Fitting a minibinder to a helical face of a Methylococcus protein

The surface covered by this binder was mostly helical, with tyrosines and a leucine lying between an arginine-rich patch and a pair of glutamates. It belonged to a conserved domain protein from Methylococcus capsulatus.

Target sequence: MTDTTPRWHYRFDNYRRAFSLLREAMEQERPLTQLEKEGVIQRFEYTMELAWKTLKDYLESENVVFDQITPRAVIRRAFEAGVIRQGEAWQNALDARNRMSHTYNFETFERVIDDIRSSYLAAFDELYEFLLAKRAEGS

Starting minibinder, 91 residues: DSELYSDVVAPVRLPIEDLFEDDKYKDAAKKLFKKLKKKVKKKVKDAIDELKASNGKPTKEDYLIAKRQLNREFFSEIDDEKVEIVEAFDQ

The predicted pose of the binder on its target:
């Protein structure tokens, strides 16, 4: 048993910051400009990247060993371990992030932004609250 | 210095700004930022060369797509480097 800070604590801090920035953008009431929509998509992609990397580090700190280190494998394992409970929302978010890497059209951007508001923010918040509680337990 | 270079390098400091604010990490943050600027210069040059090779005259949308892809790639690398810096000093 080590007194050193687990790696996932450092990644969780970065996740918190990325998620906070995404949430802030989604809370503004005025219509988003085209440039602001592109910024929201970028913040969503950043939040997804940090989410799966934080999950990987957390699960490894719990002695999980991965056969493959891919975002989908990590997210599946997190669901199996009860770290995330909204498995379909996470799979849809990962699909959206992968789709955004291969397709640049504005109808797709609009749909993803709607899904961030209606579904993905809640999934990100659940992960945030879970890890916040786990950090407090390890203190 | 192309507009693409400026648009890719400008957001590189933001993810590590908190490291610059702490004297403990400041020198490591400076070294990381210098390393990242060199990588940005090379990656931007490669991206522009690739765009020109495909059809000779890149459009504004081509540059915006390249910018977005490069920003995503650098964000992922920066997060890994930041974690390594903080972990090394704390342990």

All structures and outcomes here were computed, and none was checked by experiment.

The starting binder relied on its third helix. Its R68 and R72 formed salt bridges with target E45, F75 rested against target Y46, and S76 hydrogen-bonded to target E49 and K53. Farther along, the acidic D79, D80 and E87 met the target's R7, R11 and K53. Each candidate was made from the best design so far, the incumbent, and compared with it.

The first candidate combined R68E, F75M and D80S and was predicted to bind far more weakly. It yielded no reliable model of the complex, but the chemistry suggests why. R68E put a negative charge where arginine had paired with target E45, and D80S removed the partner of target R11 and K53.

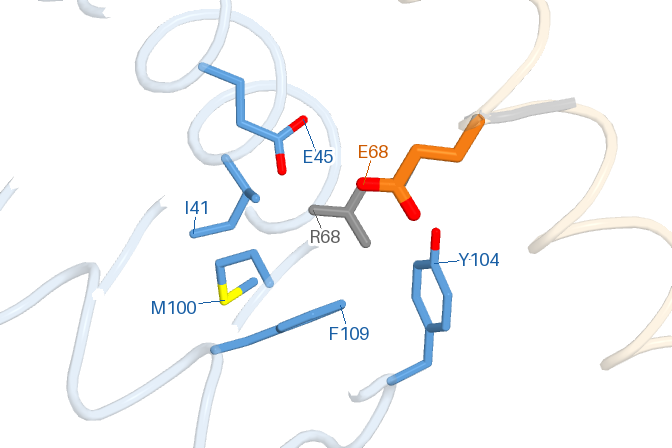
R68E laid onto the earlier pose, with the old side chain gray, the new one orange, and target I41, E45, M100, Y104 and F109 blue. Throughout, dashed lines are the polar contacts of just the one model drawn; the description keeps to bonds found in a majority of the models.

D18S, S76A and D80V together were strongly disfavored by the calculation. Again the binder could not be placed with confidence. Its D18 had only grazed target R17, so the likelier cost was losing the polar groups with which S76 and D80 held target E49, K53 and R11.

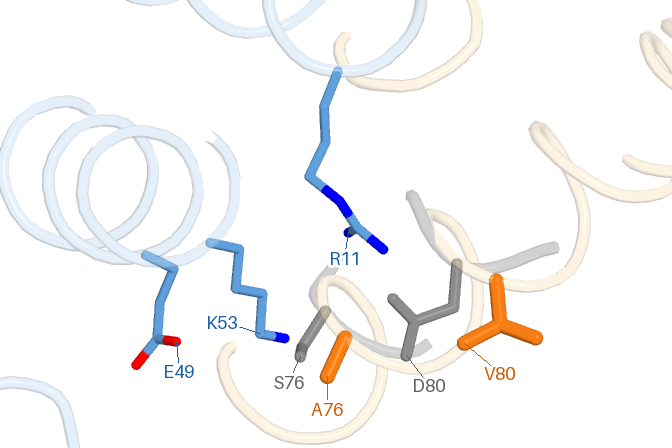
S76A and D80V beside target R11, E49 and K53.

Next came R68L, F75I, S76N and D80E, a set predicted to be very harmful. Leucine could not replace the salt bridge to target E45, and the larger side chains at 76 and 80 may have misplaced their polar groups. With no dependable structure, these remained guesses.

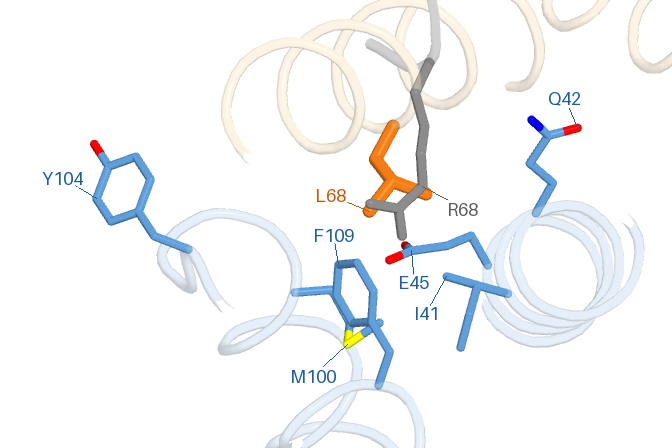
R68L among target I41, Q42, E45, M100, Y104 and F109.

The single mutation D23F was predicted to bind more tightly and became the incumbent. This position in the binder's second helix had no lasting contact with the target as either aspartate or phenylalanine, so the contacts did not explain the gain.

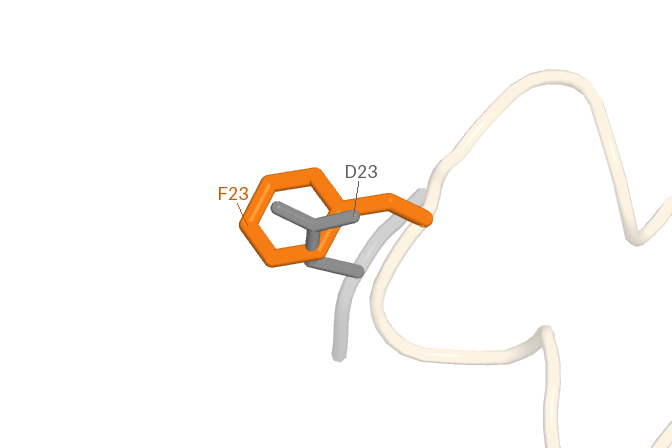
D23F, with no target residue near enough to draw.

A candidate carrying R68A, N71A, K82H and V83L was predicted to bind much more weakly. Binder R68 had paired with target E45 and hydrogen-bonded to the backbone of target M100 and T103, whereas alanine merely brushed target Y104. H82 made a hydrogen bond to target N14, but binder D79 lost its own, and L83 gave up contact with target R11. The missing arginine was a plausible cause, though it was not tested alone.

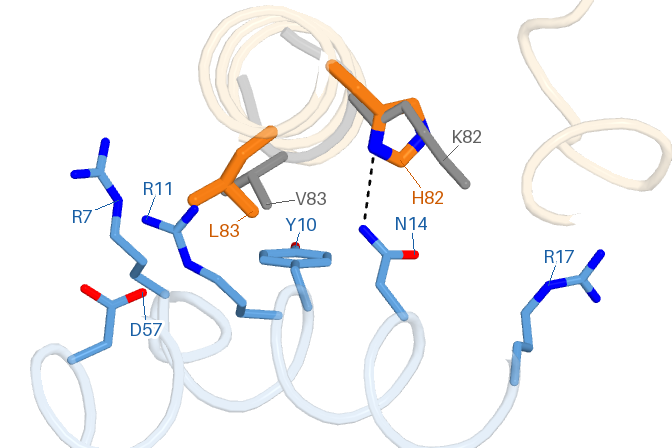
V83L and K82H with target R7, Y10, R11 and N14.

L64E, F75L, K82Y and E87H were disfavored as a group. The new residues at 75 and 82 kept the old contacts. However, E64 brought a negative charge near target E38, and H87 dropped the salt bridge to target R7, which binder E84 took up. Less suitable charges may have accounted for the decline.

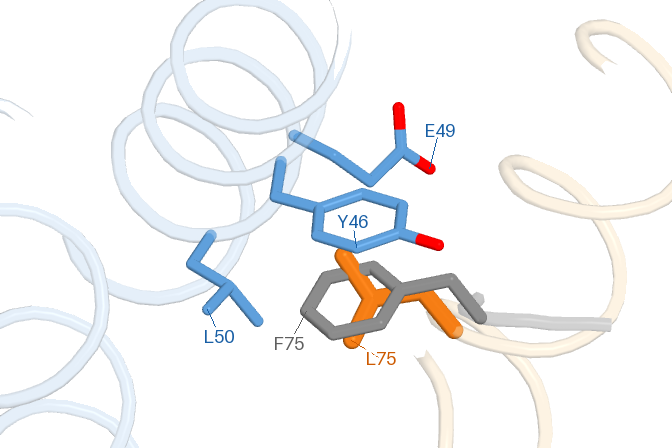
F75L next to target Y46, E49 and L50.

P15L, K67R, R72Q and E87I were predicted to be helpful, and all four were carried forward. L15, in the first helix, just reached target Y46, while R67 lost a faint contact with target E38. Q72 exchanged a hydrogen bond to target S101 for glancing contacts around target E45 and R97. I87 lay against target R7 and Y10 without the former salt bridge. These changes offered no clear explanation, but they showed that some polar contacts could be spared.

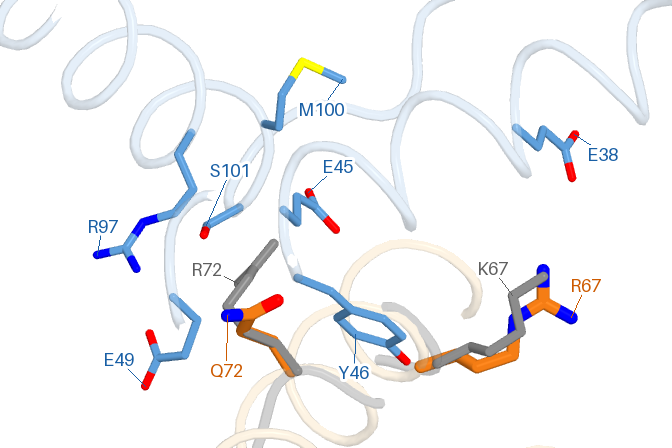
R72Q and K67R with target E38, E45, Y46, E49, R97 and S101.

With F75I, D79V and V86Q, the next candidate was predicted to bind far more tightly and took over as incumbent. I75 settled against target E45, Y46 and E49. V79 kept the contact with target L50 while surrendering aspartate's bonds to target R11 and N14, and Q86 stayed on target Y10 while adding a hydrogen bond to N14. The first helix also engaged, with binder P11, L15 and D18 meeting target Q42, Y46 and R17, respectively.

Burying a charge beside a leucine costs it favorable contact with water, so valine may have suited position 79 better. Still, no mutation could be credited alone, and F75I had already appeared in a strongly disfavored set.

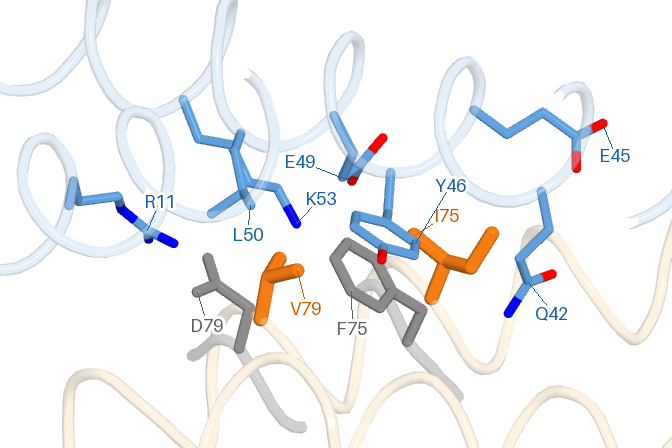
D79V and F75I facing target R11, E45, Y46, E49, L50 and K53.

The combination of L15V, E21L, I75V and K82N was predicted to be very harmful. Binder L21 lost the loop's contact with target R17, and binder D18 lost its backbone hydrogen bond to the same arginine. The shorter V75 no longer reached target E45. Since V15 still touched target Y46 and N82 still bonded to target N14, the losses around R17 and E45 seemed the likelier explanation.

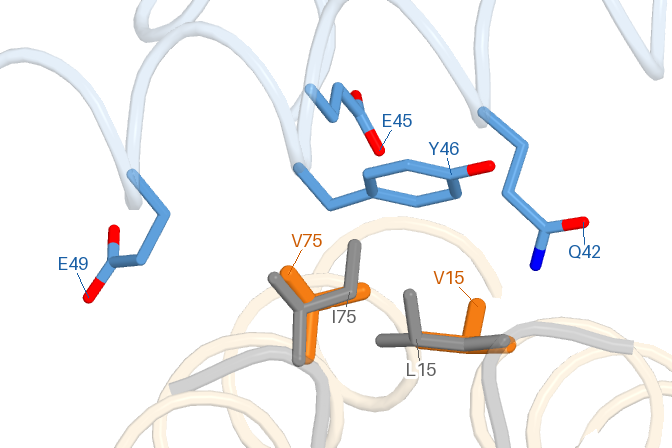
I75V and L15V near target Q42, E45, Y46 and E49.

V79F, on its own, was strongly disfavored. Phenylalanine kept valine's contact with target L50 and added target Y46, but binder D18 lost its hold on target L21 and Y46, and binder P11 lost its bond to target Q42. The ring probably took up room the first helix needed, gaining a local contact at the expense of others.

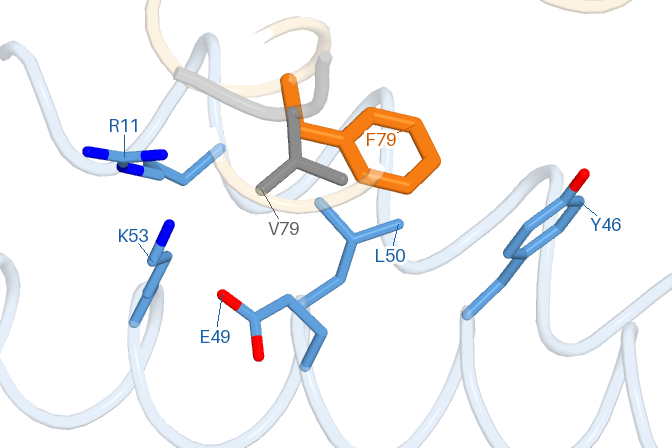
V79F amid target R11, Y46, E49, L50 and K53.

D18K, A66L and E84D gave a candidate predicted to bind much more weakly. D18 had hydrogen-bonded to target R17 and Y46 and rested against target L21, while lysine held no stable contact, perhaps because R17 repelled it. Binder P11, L15 and E21 lost contacts too, although L19, D22 and R68 found new ones. Position 66 stayed off the interface and D84 kept the salt bridge to target R7, leaving D18K the main suspect.

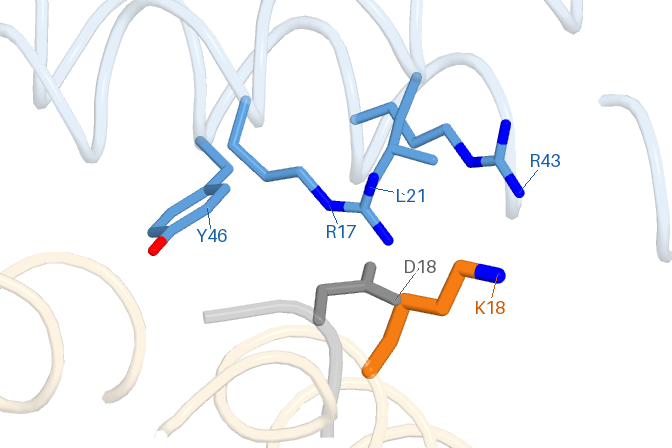
D18K with target R17, L21, R43 and Y46.

L15F alone was predicted to be harmful. Leucine had leaned on target Y46, and phenylalanine touched both that tyrosine and target Q42. No lost contact explained the result, though the rigid ring may have fitted less comfortably.

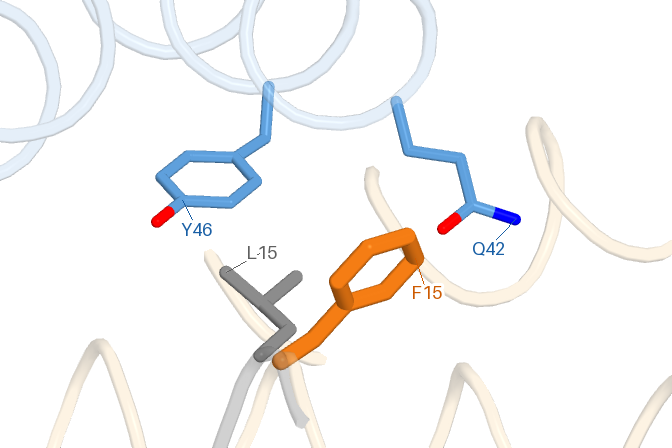
L15F beside target Q42 and Y46.

P11T, Q69L, N71T and V83E were heavily disfavored by the calculation. T11 lost the backbone hydrogen bond to target Q42, and L69 could not reproduce glutamine's bond to the backbone of target S101. T71 made only faint contacts, and binder Q72 lost hydrogen bonds to target E45 and R97. E83 gained salt bridges to target R7 and R11 but also sat close to target D57, whose like charge may have offset them.

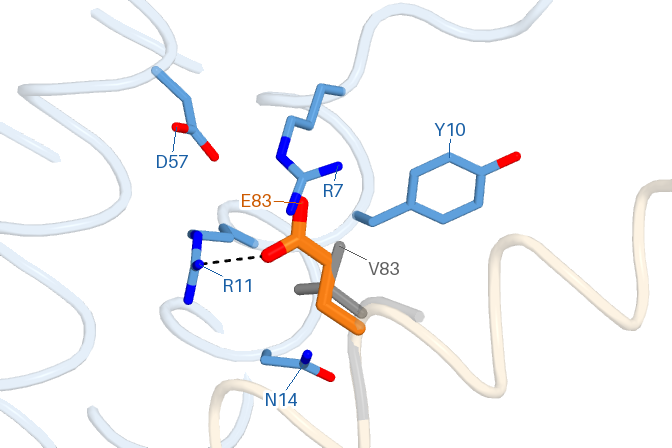
V83E among target R7, Y10, R11, N14 and D57.

D90S was predicted to be harmless but no improvement, so the incumbent stayed. Serine preserved aspartate's hydrogen bond to target Y10 and added one to target D3, shifting its packing from the former to the latter. The charge at this end of the helix appeared unnecessary.

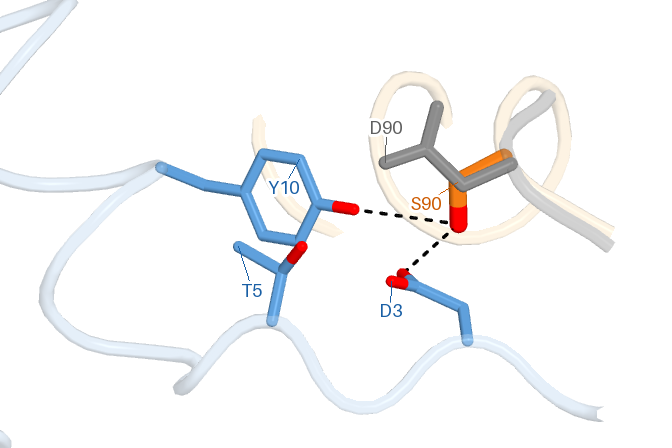
D90S near target D3, T5 and Y10.

The Q86R candidate was predicted to bind more weakly. Arginine retained the hydrogen bond to target N14 but no longer lay against target Y10, as both valine and glutamine had. Binder V83 also slipped off target R7, and binder P11 lost its bond to target Q42. A long, positive side chain may have been awkward on this arginine-rich helix of the target.

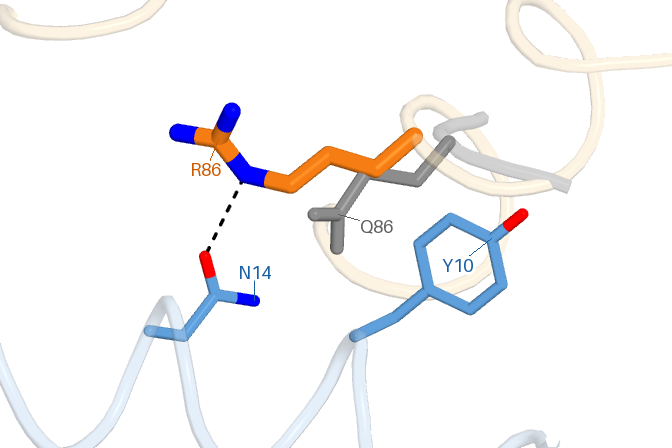
Q86R with target Y10 and N14.

P11N left predicted binding about the same and was not adopted. Asparagine hydrogen-bonded to target Q42, replacing the backbone bond seen with proline. Binder L15, L19 and E21 gained contacts while Q72 lost its hydrogen bonds. The same shifts had accompanied the set containing P11T, which suggests that they were not the main source of its large decline.

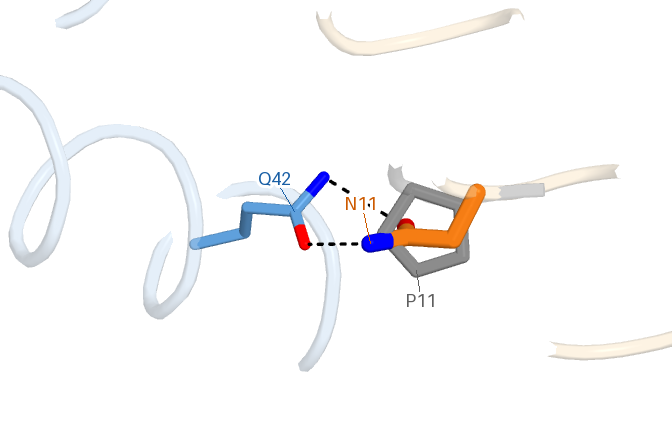
P11N next to target Q42.

The best design overall carried P15L, D23F, K67R, R72Q, F75I, D79V, V86Q and E87I. It was predicted to bind far more tightly than the start, with a confidently modelled interface.

Final sequence: DSELYSDVVAPVRLLIEDLFEDFKYKDAAKKLFKKLKKKVKKKVKDAIDELKASNGKPTKEDYLIARRQLNQEFISEIVDEKVEIQIAFDQ

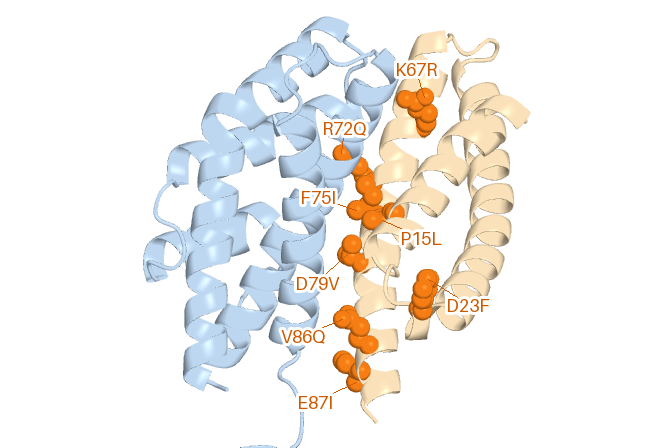
The whole final complex, with the target pale blue, the binder pale orange and side chains that differ from the start as orange spheres.

Against this target, the predictions favored a compact hydrophobic center flanked by polar anchors. In the center, binder L15 and I75 covered target Y46, and V79 covered target L50. Around them, binder R68 paired with target E45, Q69 bonded to the backbone of target S101, S76 bonded to target E49 and K53, and D80 bridged target R11 and K53. Binder D18 tied the first helix to target R17 and Y46. Every candidate that replaced one of these anchors was strongly disfavored, although each carried other mutations too.

Near target Y10 and N14, the favored design used uncharged V83, Q86 and I87, while position 90 tolerated serine and, elsewhere, position 11 tolerated asparagine. The clearest things to avoid, each isolated by a single mutation, were phenylalanine at 79 or 15 and arginine at 86. Less directly, the predictions argued against acids beside target E38, E45 or D57 and against lysine beside target R17.